A helical protein surface that mixes nonpolar and charged side chains poses a chemical problem. A binder must cover the nonpolar groups closely enough to exclude water, yet any charge it buries needs a partner to replace the water lost. The target here, a helix-turn-helix transcriptional regulator from Streptomyces (possibly just one domain of it), presents such a surface to an 86-residue minibinder.

Target sequence: MTSPSSSVQEARRALGKRLSEIRLEAGLTKRALANSLGWHESKCSRFESGTRPPSERDLRAWVLLAVHRARSRISSRRPGASRACTSSGAGWSAPA

Starting binder sequence: MKISKKEKKALKEIKKILISMIKLLKELIKELKGDNNPYLISFAKKIARIFRETFKKIAKALGDPEAAEEAEKLIEELEKIIKKKK

The two are predicted to dock like this:
């Protein structure tokens, strides 16, 4: 016997799964998304697990970040490529 | 598939959130007016499909076919805006 709230939990999980897919499509980990939005990582996890639905403000922030990241990818033309110019000697050795 | 008053209220809340998210995506895609931004276009198409599926489940659980129809309209509008971007 499932609990009386099984339909609600399914809907919350479905919403959370969709938020996860939006984040992943943007190339973001949960940690990266939370850090970018100034959230505790647990807030991201709760939204994605369906423990709690996000507010309208939270949705706006999530979507804005995802759209911004998608725009940045087209701007760089080589997503994830390092900044090295023709990159053979300049290597790894310059931490700030 | 019978739901309580409490469950019905919670599902209505989630429905409102999904509608708001679709509307927000429409506004953001319009604003970006990216010349030829295939990542944004692909991203928005995937979101529209994902939300259509989720919303159908919620509307079915609520027994509210008009809500499902409303969400479908909003998603279709988003898809039209995406086509206009190219």
């Amino acid at each position: 016997m499932t609990s009386p709230s099984s339909s609600v939990q399914e809907a919350r999980r479905a919403l959370g799964k969709r938020l996860s897919e939006i984040r992943l499509e943007a190339g973001l980990t949960k940690r990266a998304l939370a850090n970018s939005l100034g959230w505790h990582e647990s807030k991201c996890s709760r939204f994605e697990s369906g423990t709690r639905p996000p507010s309208e403000r939270d949705l706006r922030a999530w979507v804005l970040l995802a759209v911004h990241r998608a725009r940045s990818r087209i701007s760089s033309r080589r997503p994830g490529a390092s900044r090295a110019c023709t990159s053979s000697g300049a290597g790894w050795s310059a931490p700030a | 598939m019978k739901i309580s008053k409490k469950e019905k209220k919670a599902l209505k809340e989630i429905k409102k959130i999904l509608i708001s998210m679709i509307k927000l995506l429409k506004e953001l895609i319009k604003e970006l007016k990216g010349d030829n931004n295939p990542y944004l276009i692909s991203f928005a198409k995937k979101i529209a499909r994902i939300f259509r599926e989720t919303f159908k489940k919620i509307a079915k659980a609520l027994g509210d076919p008009e809500a499902a129809e409303e969400a479908e309209k909003l998603i279709e509008e988003l898809e039209k805006i995406i086509k206009k971007k190219k």

All structures and binding changes below are computed from predicted interfaces, not measured. Each step applies one or more mutations to the incumbent, the best design so far. The first incumbent is the starting binder, which has no reliably predicted position on the target.

## Step 1: Position 36

Predicted engagement of the target by the N36->M variant is essentially unchanged. This mutation replaces a polar amide in a binder loop with a nonpolar chain, but the methionine finds no lasting partner on the target. The starting binder remains the incumbent.

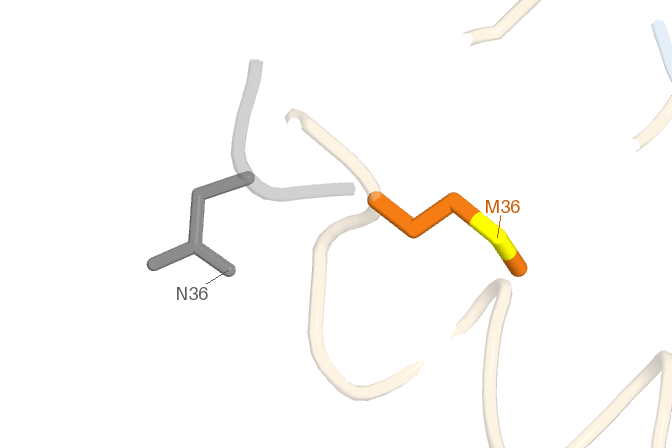
N36->M, with the old side chain in gray and the new in orange; target residues, blue in these close-ups, are too distant to appear. Here and below, any dashes link polar atoms that lie close in one sampled model; only those that persist from model to model count as bonds in the text.

## Step 2: Positions 24 and 31

Introduced into the incumbent, L24->I + E31->M produces a predicted gain in binding. Both mutations lie in the binder's first helix, and the complex now has a defined arrangement. I24 rests against target L59, R60 and V63, while M31 grazes target L64, V67 and R71.

Isoleucine branches nearer the backbone than leucine and may fit this patch better, while methionine removes a charge from beside nonpolar residues. Either or both could be responsible. The double mutant becomes the incumbent.

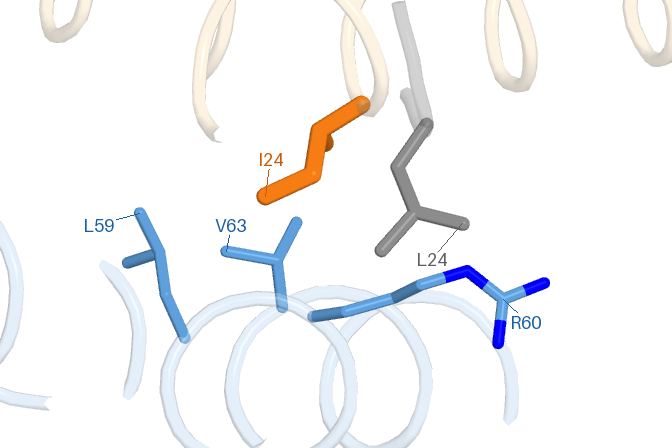
L24->I with target L59, R60 and V63.

## Step 3: Position 47

For the I47->V variant, we would expect binding on par with the incumbent's. In the binder's second helix, I47 lies against target I22; valine, one carbon shorter, only brushes it. Meanwhile binder M31 settles onto target V67, which may offset the looser fit. The incumbent keeps I47.

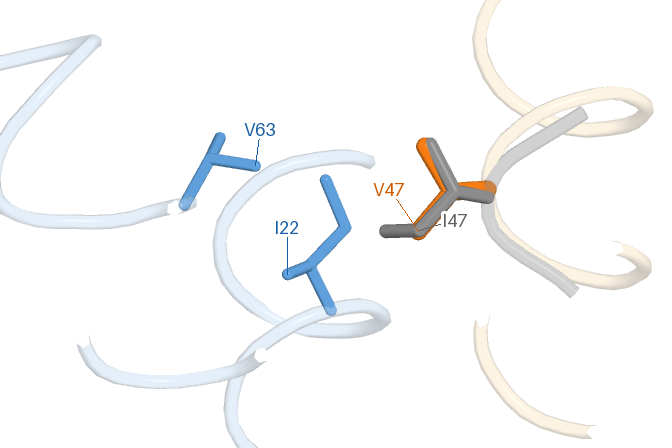
I47->V with target I22 and V63.

## Step 4: Positions 7 and 53

The binder is changed by E7->M + E53->V. What follows is a large impairment of predicted binding. In the incumbent, E7 of the first helix touches target P4, and E53 of the second forms a salt bridge with target R18. The variant can no longer be placed with confidence.

Valine cannot pair with arginine and favors a helix less than glutamate does, making it a plausible culprit, but the two mutations are not separated here. Both are discarded.

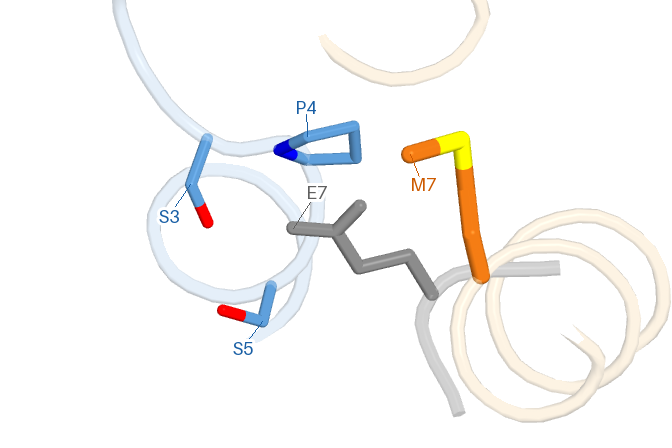
E7->M with target S3, P4 and S5.

## Step 5: Positions 40 and 61

According to the prediction, L40->I + A61->N makes the binder worse at holding the target. Both sites belong to the second helix. I40 keeps the leucine's contact with target R71 and adds A70. N61, like the alanine, meets target S7, and adds a backbone hydrogen bond with it.

Farther away, binder M21, L28 and M31 gain target L15, V63 and L64, respectively, but binder I50 leaves target I22 and binder F51 leaves target V63. The binder may have shifted at the expense of its central packing, so new contacts need not mean a better interface. Neither mutation is kept.

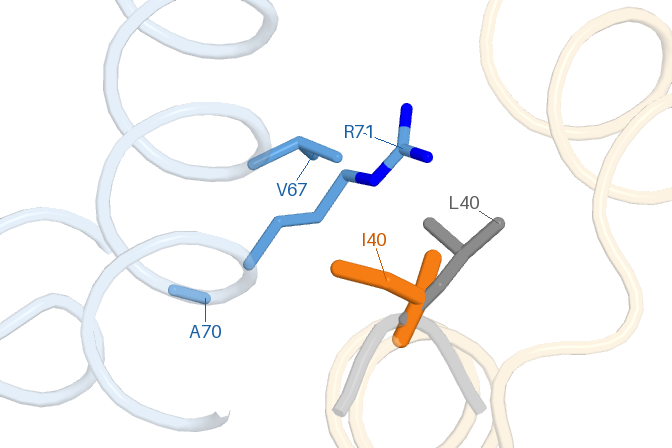
L40->I with target V67, A70 and R71.

## Step 6: Positions 20 and 27

With S20->F + E27->V on the binder, predicted binding falls far below the incumbent's. Before these first-helix mutations, S20 sits against target E56, and E27 both leans on target R60 and forms a salt bridge with it. Afterward, no dependable arrangement emerges. A bulky ring may crowd the serine's place, and valine gives up the charge pair; their shares of the damage are unknown. The incumbent stands.

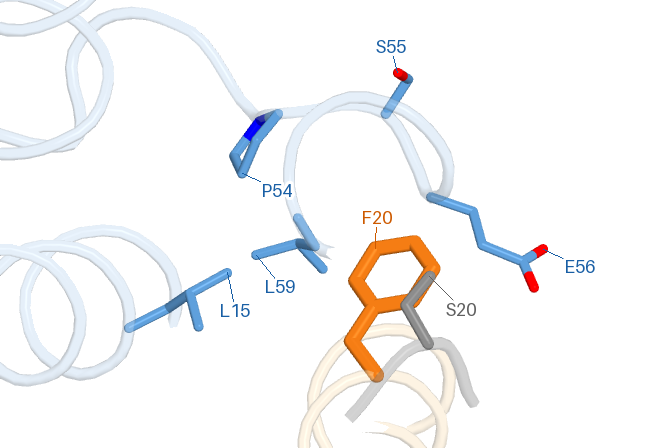
S20->F with target L15, P54, S55, E56 and L59.

## Step 7: Positions 27 and 43

Engagement of the target by the E27->D + F43->L variant is predicted to stay about the same. The shorter D27 preserves the salt bridge to target R60 but not the packing against it. In the second helix, F43 covers target E25, A26, A66, V67 and A70, whereas leucine loses A26 and A70.

Binder N37 and P38 pick up target I74, and binder M31 picks up V67, while binder F51 loses V63. These changes may balance, and a neutral pair does not show that each mutation is neutral. Neither is adopted.

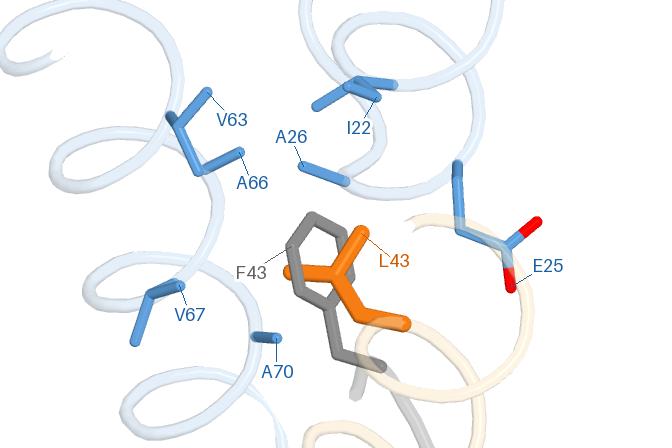
F43->L with target I22, E25, A26, V63, A66, V67 and A70.

## Step 8: Position 10

Placed in the incumbent, A10->W produces a large loss in computed binding. A10, early in the first helix, nestles against target V8. With tryptophan there, the binder's placement becomes uncertain. The likely reason is steric: a gap suited to a methyl group cannot take an indole ring without pushing the helices apart. Alanine stays.

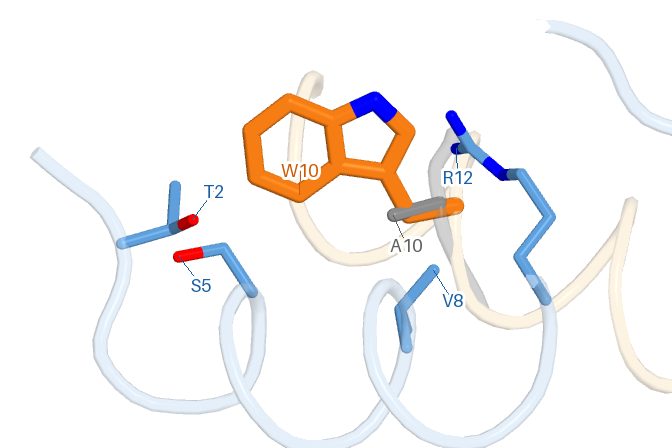
A10->W with target T2, S5, V8 and R12.

## Step 9: Position 84

For the K84->E variant, expected binding is comparable to the incumbent's. The mutation reverses a charge in the binder's third helix, where neither side chain keeps up any contact with the target. Binder F51 slips off target V63, with no evident cost. The incumbent is retained.

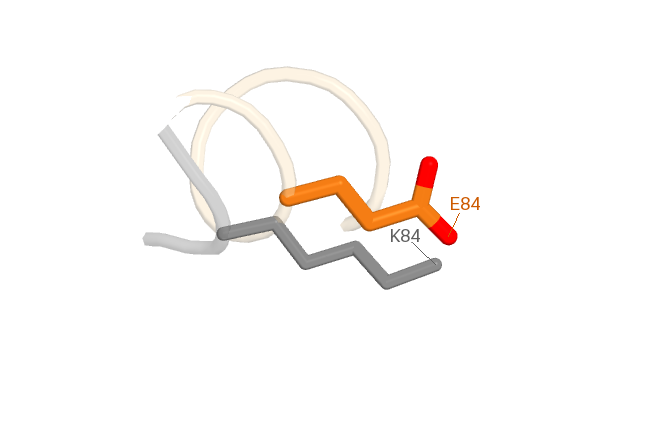
K84->E, with no target residue near enough to be drawn.

## Step 10: Position 43

The binder receives F43->M, and the predicted result is enhanced binding. Methionine lies against the same target residues as phenylalanine: E25, A26, A66, V67 and A70. The identity of the partners therefore does not explain the gain.

One possibility is that a flexible, unbranched chain follows this shallow surface better than a rigid ring, while retaining the reach that leucine lacks in step 7. M43 joins I24 and M31 in the new incumbent.

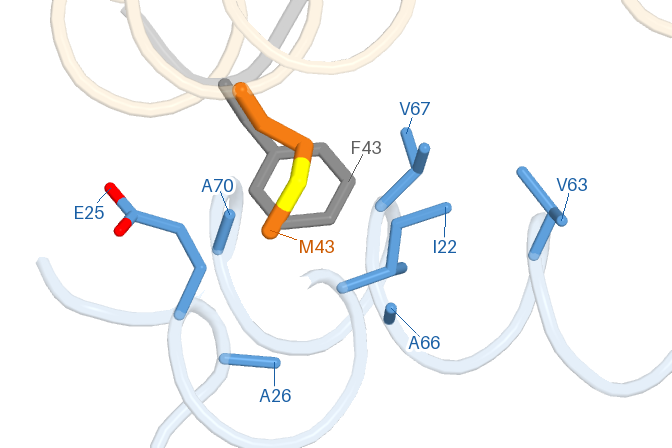
F43->M with target I22, E25, A26, V63, A66, V67 and A70.

## Step 11: Position 19

In the prediction, I19->A leaves the binder no better or worse at holding the target. I19, in the first helix, only skims target E56, and alanine loses even that. Glancing contact between a hydrocarbon and an acidic residue is probably worth little. The mutation is not carried forward.

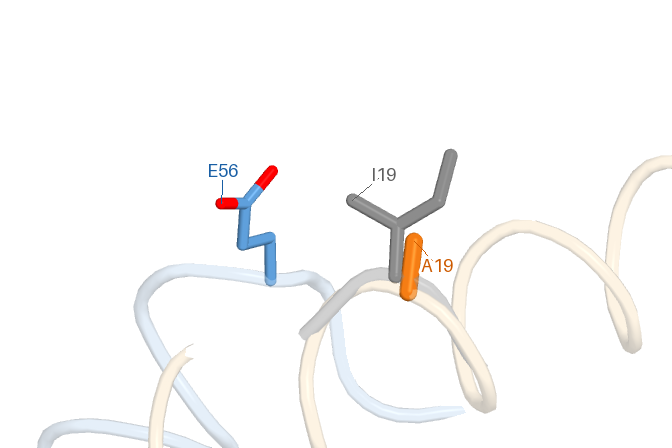
I19->A with target E56.

## Step 12: Position 7

With E7->Q on the binder, modelled binding is level with the incumbent's. E7 now touches target S3, P4 and S5 only lightly. Glutamine, similar in shape but uncharged, rests on P4, and binder P38 gains target I74.

The charge at position 7 thus appears dispensable. This directs suspicion toward E53->V in step 4, although it does not clear methionine at position 7. The incumbent keeps E7.

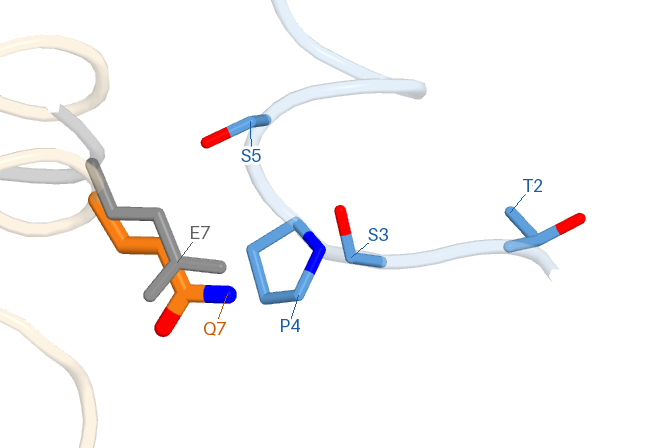
E7->Q with target T2, S3, P4 and S5.

## Step 13: Position 27

Predicted engagement of the target by the E27->D variant wanes. Both acids form a salt bridge with target R60, so the contacts offer no clear explanation. Aspartate is shorter and less favorable in a helix, and may hold the pair under some strain.

The same mutation shows no net cost in step 7, but there it accompanies F43->L in an earlier incumbent, which could mask a penalty. Glutamate is retained.

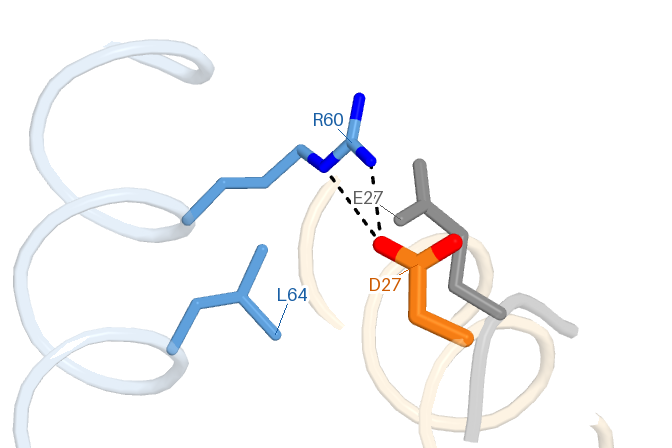
E27->D with target R60 and L64.

## Step 14: Position 28

Introduced into the incumbent, L28->H causes a steep loss in predicted binding. L28, in the first helix, lies against target V67, and the histidine variant has no well-defined position on the target. A polar ring is probably ill suited to these nonpolar surroundings, and may also disturb the packing between the binder's own helices. Leucine stays.

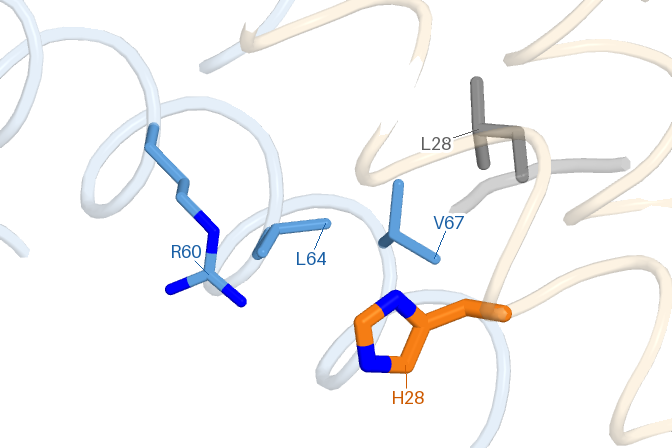
L28->H, with the variant laid onto the earlier design's pose, beside target R60, L64 and V67.

## Step 15: Position 35

For the D35->E variant, we would expect binding to match the incumbent's. Either acid forms a salt bridge with target R71. Unlike position 27, this site lies in a binder loop, whose flexibility may absorb the difference in length. The incumbent keeps D35.

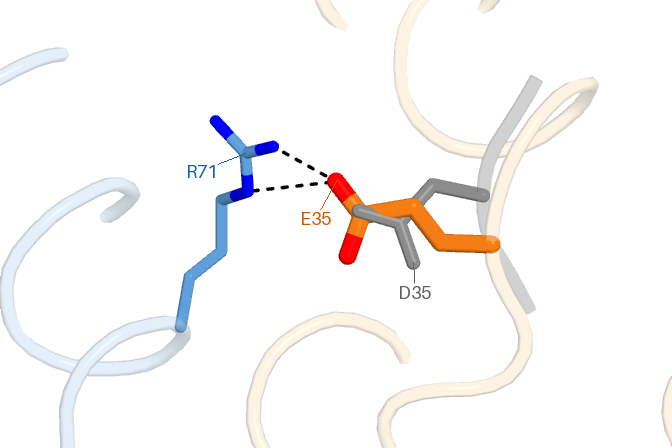
D35->E with target R71.

## Step 16: Position 24

The binder is altered by I24->F, and predicted binding is severely impaired. I24 fits against target L59, R60 and V63; with phenylalanine, the model no longer settles on a complex. Both residues are nonpolar, so size and shape are the probable cause. The starting binder, with leucine here, also lacks a settled complex, although it differs elsewhere too. Isoleucine is kept.

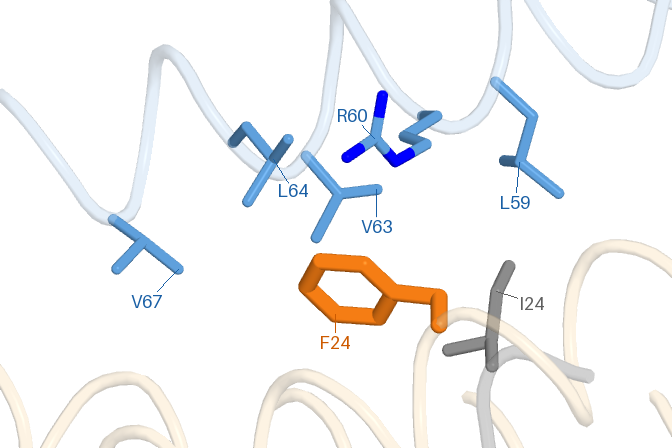
I24->F with target L59, R60, V63, L64 and V67.

## Step 17: Position 13

According to the prediction, E13->K weakens the binder's hold on the target. E13, in the first helix, forms a salt bridge with target R12 and lies against target P53. Lysine sustains neither contact, presumably because the arginine repels it. New hydrogen bonds, from binder S20 to the backbone of target E56 and from binder S42 to target E25, do not make up the loss. The incumbent stands.

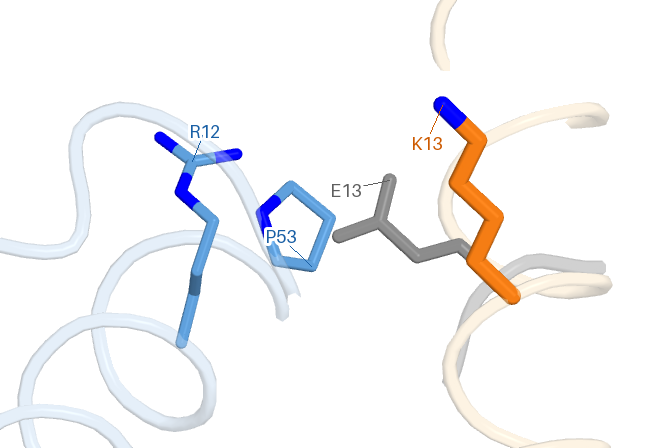
E13->K with target R12 and P53.

## Step 18: Position 20

With S20->N on the binder, computed binding drops below the incumbent's. Asparagine meets target E56 as serine does, but the second helix rearranges its contacts. Binder P38, I50 and F51 gain target I74, E21 and I22, respectively, while binder M43, K57 and A61 lose target A66, A14 and V8.

The larger side chain may nudge the binder out of register, a reading consistent with the phenylalanine variant of step 6. Serine remains.

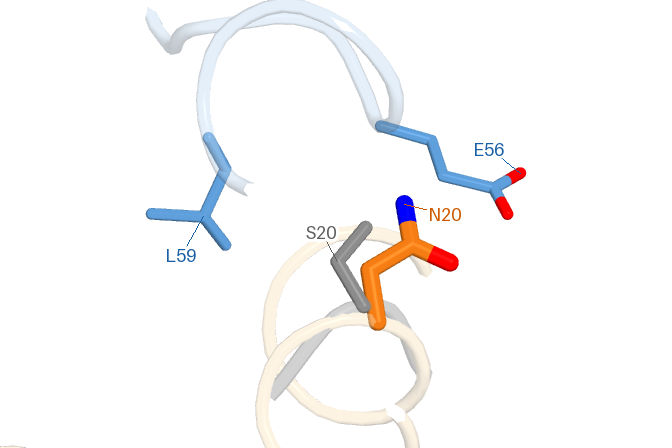
S20->N with target E56 and L59.

## Step 19: Position 50

Predicted engagement of the target by the I50->H variant intensifies greatly. In the second helix, I50 offers only nonpolar contact to target R18 and I22. Histidine keeps both, extends to target E21, and forms hydrogen bonds with target R18, E21 and E25. Binder E27 and E53 also come to rest against target R60 and R18, respectively, while binder L28 leaves target V67 and binder N37 loses a hydrogen bond to the backbone of target R71.

Histidine can both donate and accept hydrogen bonds, so it probably satisfies charged groups that isoleucine merely covers. At position 28 the same ring faces a valine, which offers no such partnership. This variant becomes the incumbent.

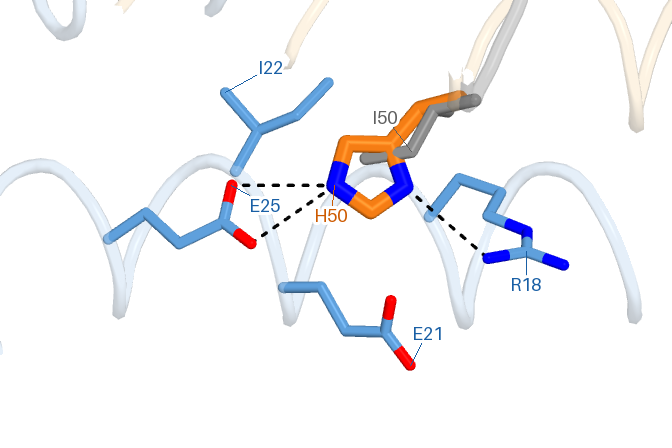
I50->H with target R18, E21, I22 and E25.

## What the target asks of a binder

The best design carries L24->I + E31->M + F43->M + I50->H. It has a confidently modelled interface and is predicted to bind far better than the starting binder.

Final binder sequence: MKISKKEKKALKEIKKILISMIKILKELIKMLKGDNNPYLISMAKKIARHFRETFKKIAKALGDPEAAEEAEKLIEELEKIIKKKK

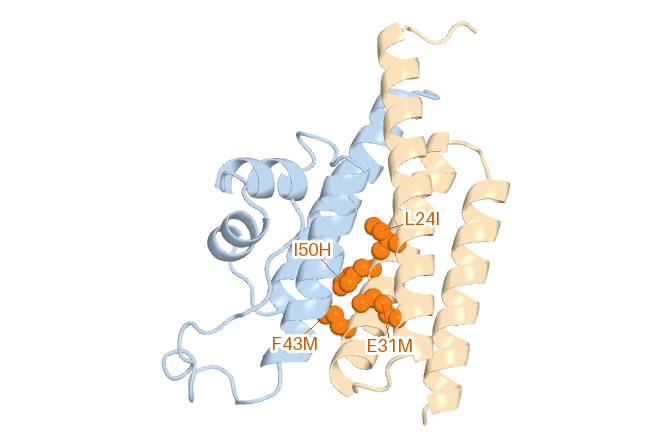
The whole final complex, with the target in pale blue, the binder in pale orange and the side chains that differ from the start as orange spheres.

The predictions favor a nonpolar center of closely fitted side chains from the binder's first two helices. Binder I24 covers target L59, R60 and V63, binder M31 meets V67, and the flexible M43 stretches across E25, A26, V67 and A70. Binder I47 and F51 add packing at target V63. Where target R18, E21 and E25 cluster, the preference is for a side chain that both packs and forms hydrogen bonds, as binder H50 does.

Around this center, the predictions favor acids facing the target's arginines: binder E13 opposite R12, E27 rather than aspartate opposite R60, and either acid at position 35 opposite R71. Binder E53, beside target R18, is prudently kept, though it is never tested alone. Positions 10 and 20 appear to need small residues, whereas positions 19, 36 and 84 tolerate the mutations tried.

The predictions argue against large rings at binder positions 10 and 24, an enlarged side chain at 20, a polar ring at 28 and a positive charge at 13.